# Interface chemistry of a minibinder for a Proteiniclasticum histidine phosphatase family protein

The target was a histidine phosphatase family protein from Proteiniclasticum, possibly just one domain of it.

Target sequence: MNLEIVFLRHGIAENRAKDGTDYNRKLTREGKDKLEKRLPYLKELITYKDQVEIWSSPLLRAKETAEILAESVYTDKIFYYDFIGEGDFDNFLMSVVREKEEKTIFVVGHEPYLGEWAYELADQSIGFKKGSAAAFTVKLYDNRIPETQDMIEEASFSWYLTSKEMEKTGKKKD

Starting minibinder sequence: ATVEQLSPSQVRISVNGNSVIYTIADDGQVVDAEPNLPGGPLTDAERAEIAQALRWVLVKAFRERKRRERAERRQ

Predicted starting complex, target first:
Amino acid sequence: MNLEIVFLRHGIAENRAKDGTDYNRKLTREGKDKLEKRLPYLKELITYKDQVEIWSSPLLRAKETAEILAESVYTDKIFYYDFIGEGDFDNFLMSVVREKEEKTIFVVGHEPYLGEWAYELADQSIGFKKGSAAAFTVKLYDNRIPETQDMIEEASFSWYLTSKEMEKTGKKKD
Amino acid sequence: ATVEQLSPSQVRISVNGNSVIYTIADDGQVVDAEPNLPGGPLTDAERAEIAQALRWVLVKAFRERKRRERAERRQ
Repeated sequence: MNLEIVFLRHGIAENRAKDGTDYNRKLTREGKDKLEKRLPYLKELITYKDQVEIWSSPLLRAKETAEILAESVYTDKIFYYDFIGEGDFDNFLMSVVREKEEKTIFVVGHEPYLGEWAYELADQSIGFKKGSAAAFTVKLYDNRIPETQDMIEEASFSWYLTSKEMEKTGKKKD
Repeated sequence: ATVEQLSPSQVRISVNGNSVIYTIADDGQVVDAEPNLPGGPLTDAERAEIAQALRWVLVKAFRERKRRERAERRQ
């Protein structure tokens, strides 16, 4: 069984929230405009176009990115996980191995965690720019023992695109 | 749930006096499960607790396999 995992770094955010907290730093107008323009091109690149979920950090800049992404790839399945905002790779893997159906999962998160996760998952050294994405294929074993969970057999890197590159790739339609 | 490593390939996961021994291959695949249920059949809650403990075992096995593979490539 295969899952497609797409790490997406949140868009351009304000340097400070009105209340001074990092949690409430929101996207700038420019950040929103760029995401709205560019994220729709990801719909053409993902493998499981009809089975799409979004797993997001609950921090406001990630939440706003996830909401724009949901509109861009036509899904209403958004889930918020503290482990994405906290960089807890073990709990991310715990969630991945629970999946029972082939689907595309966007993971909306932050640096340095997404870069660390790309390395831990698939040996890829990626420095994510804001609004950039990287895709991986995660193969789970077909477990034949009842009540056991699938295990990750292999994880492989597919592509990395900056926000700007998403637009260029989409415009190369023939 | 309580997790006990019995050998390089076997773990025991116990809940409420009941246990299951899982055999895990070098590639991380679960290849056997041996229940010991002196307290009777597992409840749904006990099954979920065992499944979650097994999931942690498998996640750690995956990360250890990746570390081992990276170390081999450096030689």

All structures and binding effects described here were computed, not measured.

## The binder's helix and its sheet

Round 1 made the substitution Arg55Tyr in the binder's helix. The arginine lay against the target's Met94, Val97, Arg98 and Gln149, despite sharing Arg98's positive charge. The variant ranked far lower than the starting sequence, which remained the working design. No reliable bound arrangement emerged, so I could only infer that a rigid ring fitted poorly where a long, flexible chain had lain.

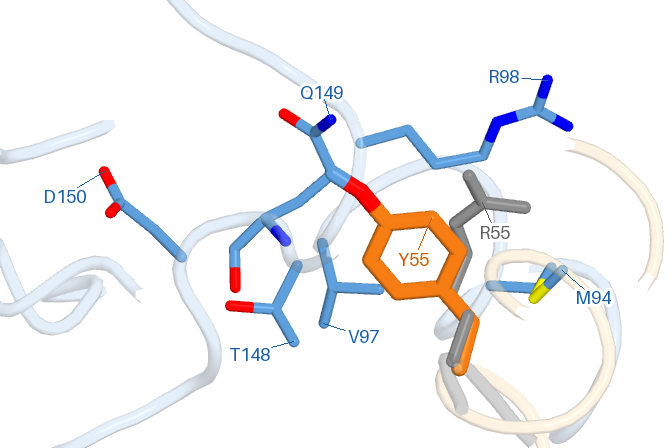
Arg55Tyr near the target's Met94, Val97, Arg98 and Gln149, with the old side chain gray, the new one orange and target residues blue. Only one of the repeated predictions is pictured each time, with dashes for its possible hydrogen bonds; only those that persist from model to model count as bonds in the text.

Round 2 combined Phe62Val and Lys66Leu further along the helix. Phe62 rested on a hydrophobic patch formed by the target's Leu93, Met151 and Ile152, while Lys66 made a salt bridge to its Asp123. Predicted affinity decreased sharply, and the pair was dropped. The binder could not be placed with confidence. Valine offers much less surface than phenylalanine and leucine cannot pair with a carboxylate, so either change might have been responsible.

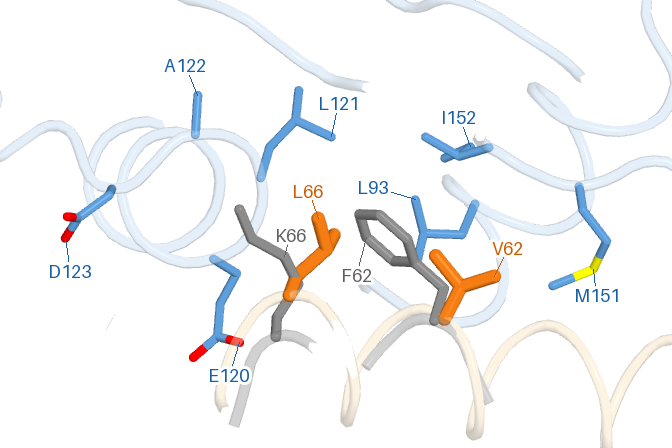
Phe62Val and Lys66Leu, with target residues including Leu93, Asp123, Met151 and Ile152.

In round 3, Phe62Leu altered only the residue on that patch, leaving Lys66 in place. This variant also underperformed badly in silico and was discarded. It gave no dependable complex, although leucine is thoroughly hydrophobic. The patch probably needed the reach and broad face of an aromatic ring as well as a nonpolar partner.

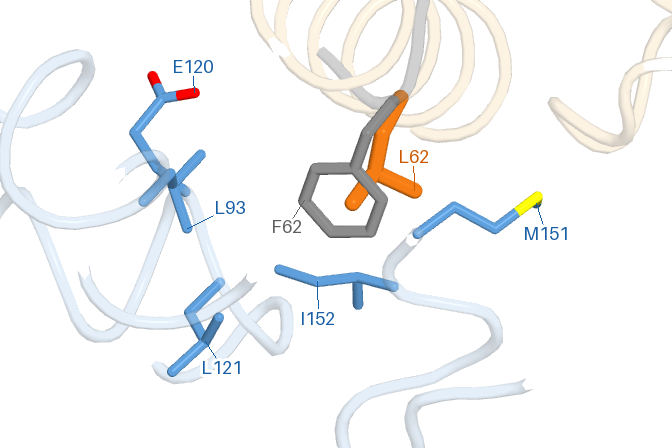
Phe62Leu beside the target's Leu93, Leu121, Met151 and Ile152.

Round 4 moved to the binder's fourth strand with Ala33Met, where the alanine only grazed the target's Ile145. The ranking was essentially unchanged, and alanine stayed. Methionine did reach far enough to pack against Ile145, but covering this loop residue apparently added little, perhaps because ordering a flexible side chain has a cost of its own.

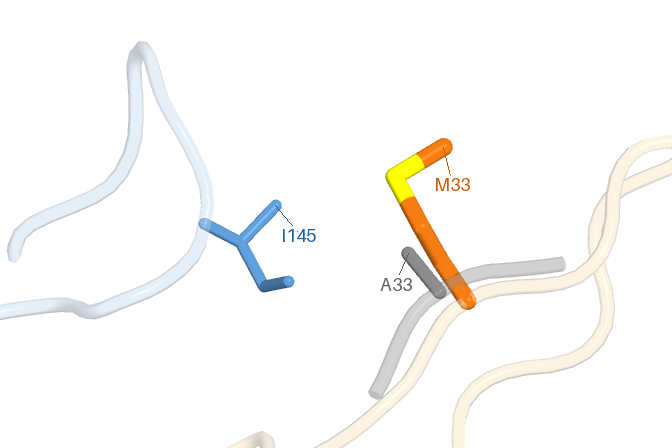
Ala33Met next to the target's Ile145.

Round 5 paired Gln29Asp, in a binder loop, with Gln52Glu in the helix. Gln29 leaned on the target's Tyr141, and Gln52 just brushed its Met94. Predicted affinity held about level, so neither substitution was kept. Asp29 still lay against Tyr141, while Glu52 packed on Met94 and formed a salt bridge with the target's Arg98. An exposed ion pair often yields little because both charges were already well hydrated, though the two substitutions might also have offset each other.

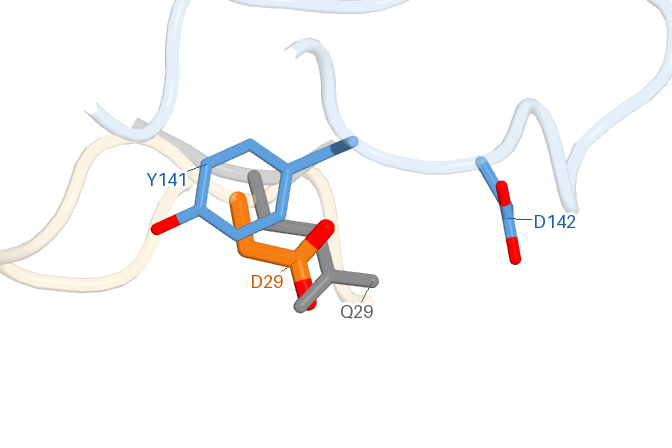
Gln29Asp with the target's Tyr141 and Asp142.

## Charged and nonpolar contacts along the helix

Round 6 tested Arg63Leu. This binder arginine packed against the target's Phe89 and Leu93 and also formed salt bridges with Asp90 and Glu120. The variant was predicted to bind more weakly and was set aside. Leucine preserved the packing but gave up the salt bridges, and a new contact and ion pair between binder Arg55 and target Asp150 did not make up the difference. The site seemed to need both parts of arginine, a hydrocarbon stem for the nonpolar residues and a charged tip for the acids.

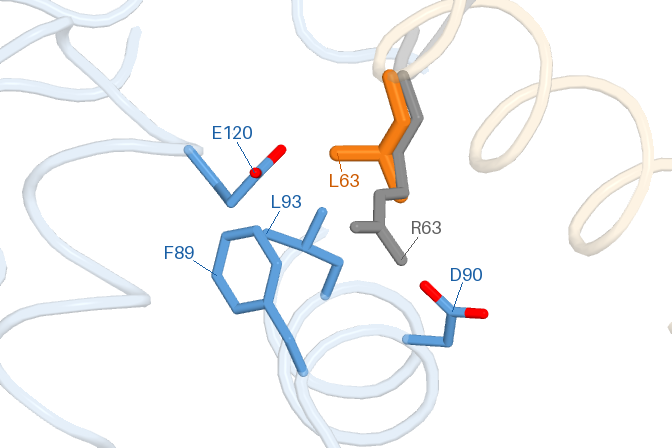
Arg63Leu among the target's Phe89, Asp90, Leu93 and Glu120.

Round 7 brought together Trp56Phe and Arg70Pro. Trp56 covered Asp90, Asn91 and Met94 on a target helix. Arg70 packed against the target's Tyr119, hydrogen-bonded to the backbone of Tyr119 and Glu120, and paired with the charges of Glu120 and Asp123. The pair was expected to hurt considerably and was not adopted. No trustworthy complex was obtained. Proline cannot make arginine's polar contacts and tends to break a helix, which made it a natural suspect, but the smaller ring at position 56 was never examined alone.

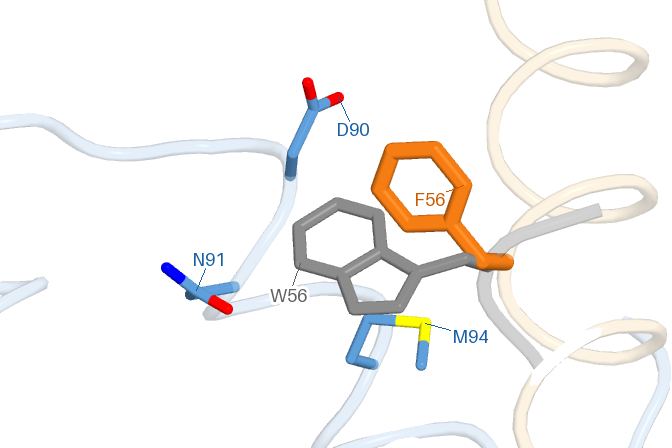
Trp56Phe facing the target's Asp90, Asn91 and Met94.

With Arg55Val, round 8 returned to the binder arginine lying across the target's Met94, Val97, Arg98 and Gln149. It ranked far below the working design, so arginine was retained. Again the docking was too uncertain to read. Valine is short, branched near the backbone and a poor helix former. Like tyrosine, it removed the repulsion from Arg98, suggesting that a long, adaptable side chain mattered more here than relief of the like charge.

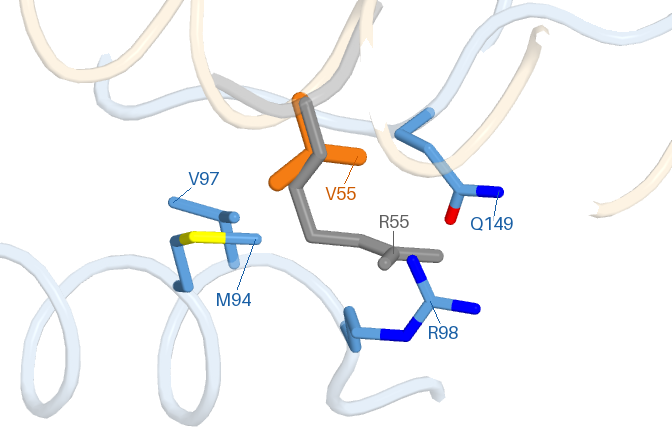
Arg55Val near the target's Met94, Val97, Arg98 and Gln149.

Round 9 introduced Leu58Arg, replacing a helix leucine that sat against Gln149 and Met151 in a target loop. Predicted affinity decreased, and Leu58 stayed. The arginine still packed on Met151, but it traded packing on Gln149 for a hydrogen bond to that residue's backbone. That bond probably did not repay the loss of a compact hydrophobic fit and the cost of partly shielding a charge from water.

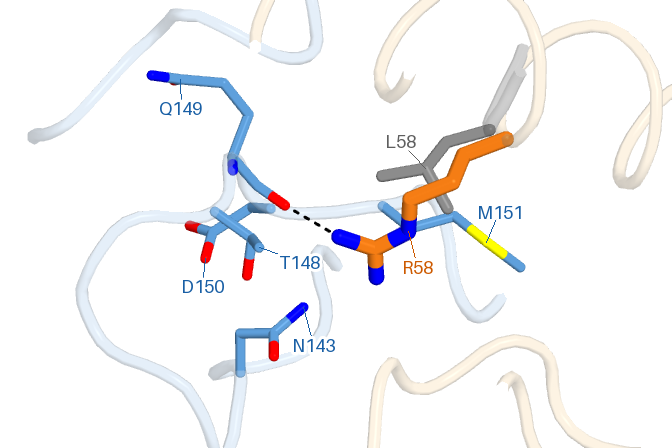
Leu58Arg beside the target loop containing Thr148, Gln149, Asp150 and Met151.

In round 10, Lys66Phe replaced the binder lysine that paired with the target's Asp123. The variant underperformed by a wide margin in silico and was dropped. With no credible bound model, the cause remained an inference, but a bulky neutral ring is a poor partner for an aspartate. The result was consistent with round 2, where this lysine had also given way to a nonpolar residue.

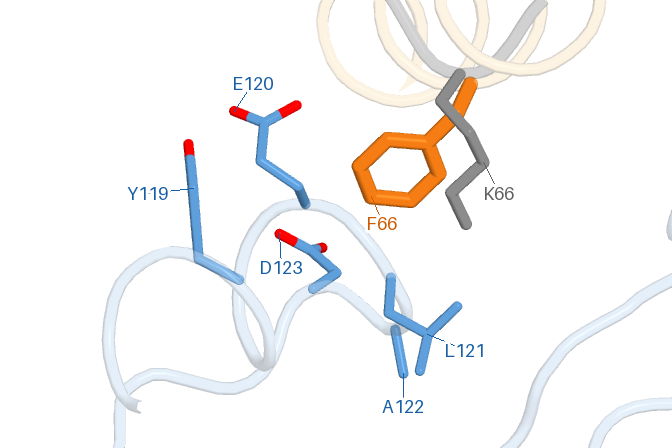
Lys66Phe near the target segment from Tyr119 to Asp123.

## The target's Tyr141 loop and Leu93 patch

Round 11 combined Gln29Arg with Val31Thr in the binder's fourth strand. Gln29 rested on the target's Tyr141, and Val31 made only glancing contact with its Ile145. The pair ranked about level with the working design and was not carried forward. Arg29 kept the packing on Tyr141, whereas Thr31 had no persistent contact with the target. Glutamine, aspartate and arginine had now all lain against that tyrosine, suggesting little preference for charge, although both replacements came with a second substitution.

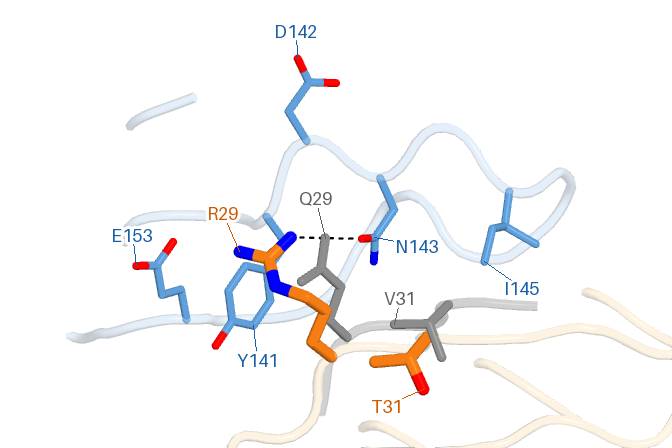
Gln29Arg and Val31Thr, with target residues including Tyr141, Asp142 and Ile145.

Round 12 tried Phe62Trp at the binder ring that sat on the target's Leu93, Met151 and Ile152. This variant was predicted to bind more tightly and became the working design. Tryptophan kept those contacts, extended to the target's Leu121 and hydrogen-bonded to the backbone of Ile152, while binder Arg65 lost its own bond to that backbone. The indole probably filled the patch more completely, with its NH offering a donor that phenylalanine lacks. Together with the leucine and valine variants, this pointed to a site that favored a large aromatic residue.

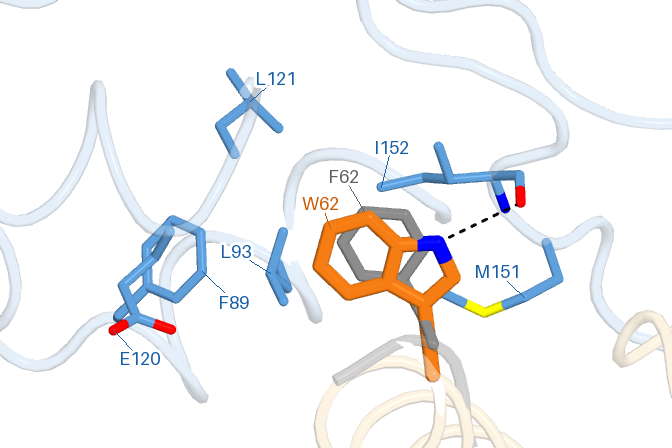
Phe62Trp among target residues including Leu93, Leu121, Met151 and Ile152.

Round 13 added Asp27Gly and Leu54Phe to the Trp62 design. Asp27, in a binder loop, packed against the target's Tyr141 and made a backbone hydrogen bond with it, while Leu54 in the helix rested on the target's Thr148. The pair outperformed the working design in silico, and both substitutions were carried forward.

Gly27 kept the backbone hydrogen bond but lost the packing, and Phe54 only skimmed Thr148. Elsewhere, binder Arg70 gained packing on target Glu120, binder Tyr22 lost its contact with Thr148, and binder Gln29 lost a hydrogen bond to Arg144. These contacts did not explain the gain. Glycine may have eased the loop's geometry, but neither substitution could be credited separately.

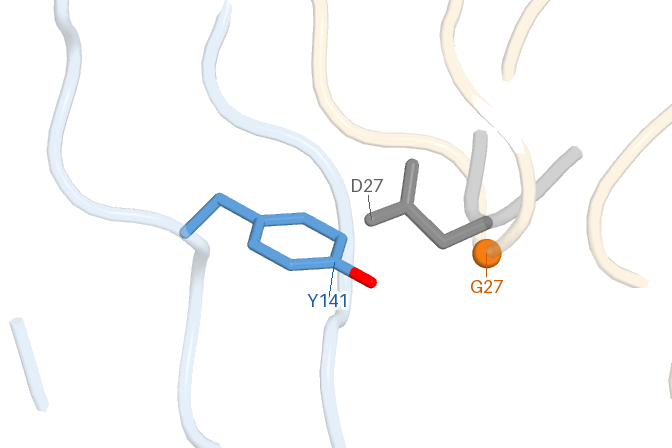
Asp27Gly beside the target's Tyr141.

## Around the target's Arg98 and the interface margins

Round 14 paired Gln52Asp with Phe54Leu, restoring the original residue at position 54. In the working design, these helix residues made only light contact with the target, Gln52 at Met94 and Phe54 at Thr148. The variant ranked lower and was discarded. Its contacts looked attractive nonetheless: Asp52 formed a salt bridge with the target's Arg98, Leu54 packed on Thr148 again, and binder Val59 gained contact with target Val97. Nothing in those additions accounted for the decline.

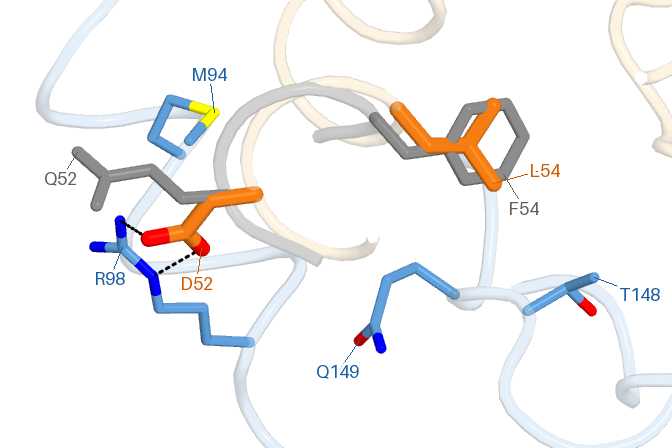
Gln52Asp and Phe54Leu near the target's Met94, Arg98, Thr148 and Gln149.

Round 15 took Gln52Asp alone, replacing the glutamine that brushed the target's Met94 while keeping Phe54. It too was expected to hurt, so Gln52 remained. The salt bridge to Arg98 formed again, and since aspartate was enough to lower the ranking, round 14 could not establish a preference at position 54. Aspartate is shorter and less favorable in a helix than glutamate, and it lacked the Met94 packing seen with Glu52. That might explain why the glutamate pair in round 5 was neutral, albeit in an earlier design.

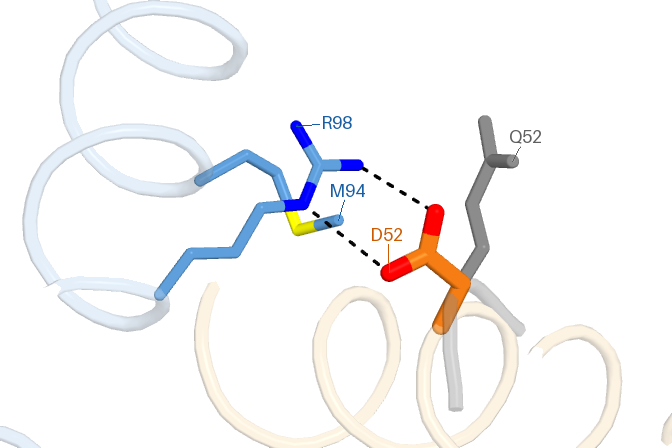
Gln52Asp with the target's Met94 and Arg98.

Round 16 made Ala61Glu, at a position in the binder's helix with no sustained target contact. Predicted affinity stayed much the same, and alanine was kept. Glutamate found no partner on the target either. It is comfortable in a helix, and its charge could presumably remain in water.

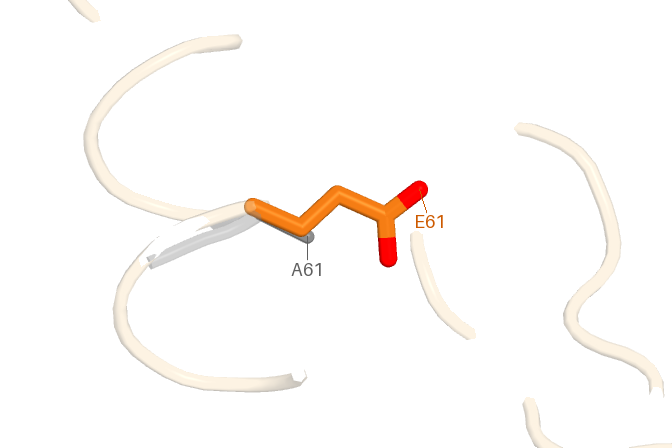
Ala61Glu, with no target residue near enough to be drawn.

In round 17, Ile21Thr changed a residue in the binder's third strand that likewise made no lasting contact with the target. The variant neither outperformed nor underperformed appreciably in silico, and it was not adopted. Threonine also stayed clear of the target and, being branched like isoleucine, probably suited the strand. Binder Arg70 lost its packing on target Glu120 with no evident penalty.

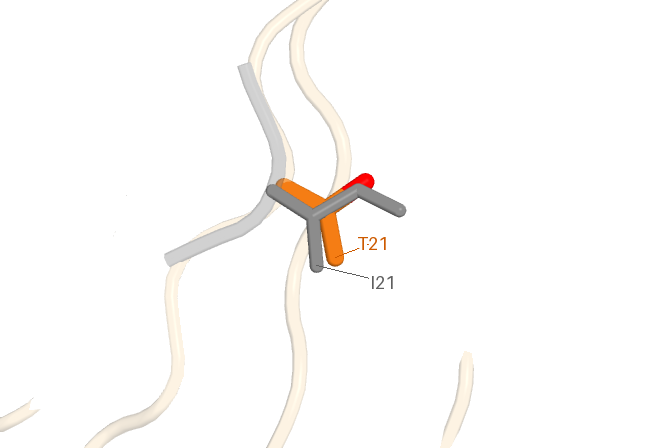
Ile21Thr, with no target residue within drawing range.

Round 18 combined Ala33Val with Arg55Glu. The binder's Ala33 grazed the target's Ile145, and Arg55 stretched over its Met94, Val97, Arg98 and Gln149. The pair was predicted to bind more weakly, leaving the working design unchanged. Val33 packed against Ile145. Glu55 turned the repulsion from Arg98 into a salt bridge and still lay on Met94 and Gln149, but no longer packed against Val97 or Arg98. Its shorter reach was a plausible cause, given the other variants at position 55 and the earlier tolerance of Met33, although the two substitutions were not separated.

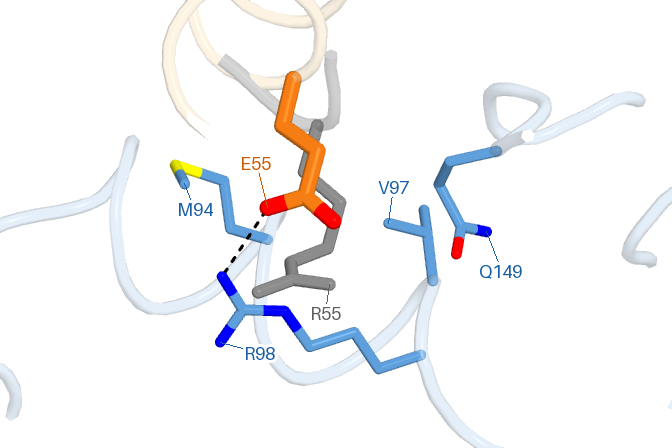
Arg55Glu beside the target's Met94, Val97, Arg98 and Gln149.

## The complex and what the target wants

The best design overall came from round 13 and carried Asp27Gly, Leu54Phe and Phe62Trp. It ranked far higher than the starting sequence, and its interface was predicted with confidence.

Final minibinder sequence: ATVEQLSPSQVRISVNGNSVIYTIADGGQVVDAEPNLPGGPLTDAERAEIAQAFRWVLVKAWRERKRRERAERRQ

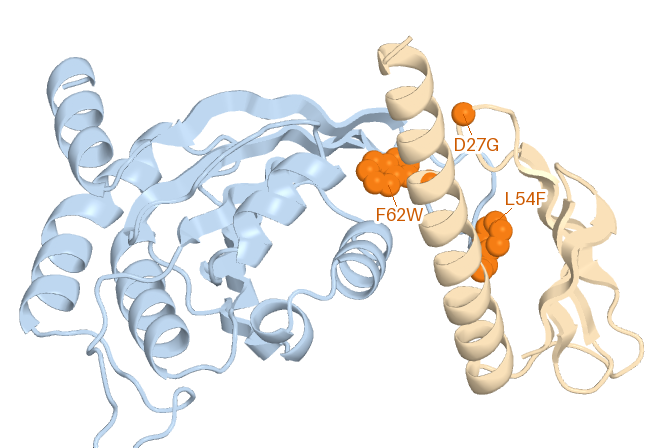
The whole final complex, with the target pale blue, the binder pale orange and the side chains that differ from the start shown as orange spheres.

The predictions favored a binder helix with a hydrophobic center. Position 62 called for a large aromatic residue, with tryptophan covering the target's Leu93, Leu121, Met151 and Ile152 and bonding to the Ile152 backbone. Position 58 preferred leucine to arginine, and position 55 did best with arginine's long chain despite the target's nearby Arg98. Binder Trp56 and Val59 completed the packing around the target's Asp90 and Met94, though neither was tested alone.

Around that center, the predictions favored positive side chains facing the target's acids, most clearly binder Arg63 at Asp90 and Glu120, and Lys66 at Asp123. The binder's Lys60, Arg70 and Arg73 also formed salt bridges with this acidic group in the final model. Gly27 and Phe54 were supported only as a pair, while binder positions 21, 29, 31, 33 and 61 appeared tolerant of the residues tried.

The changes to avoid, by these predictions, were shrinking the ring at 62, placing nonpolar residues at 63 or 66, putting tyrosine or valine at 55 and, less certainly, introducing proline at 70. Aspartate at 52 was also disfavored, and no design that added a salt bridge to the target's Arg98 ranked higher than the working design it came from.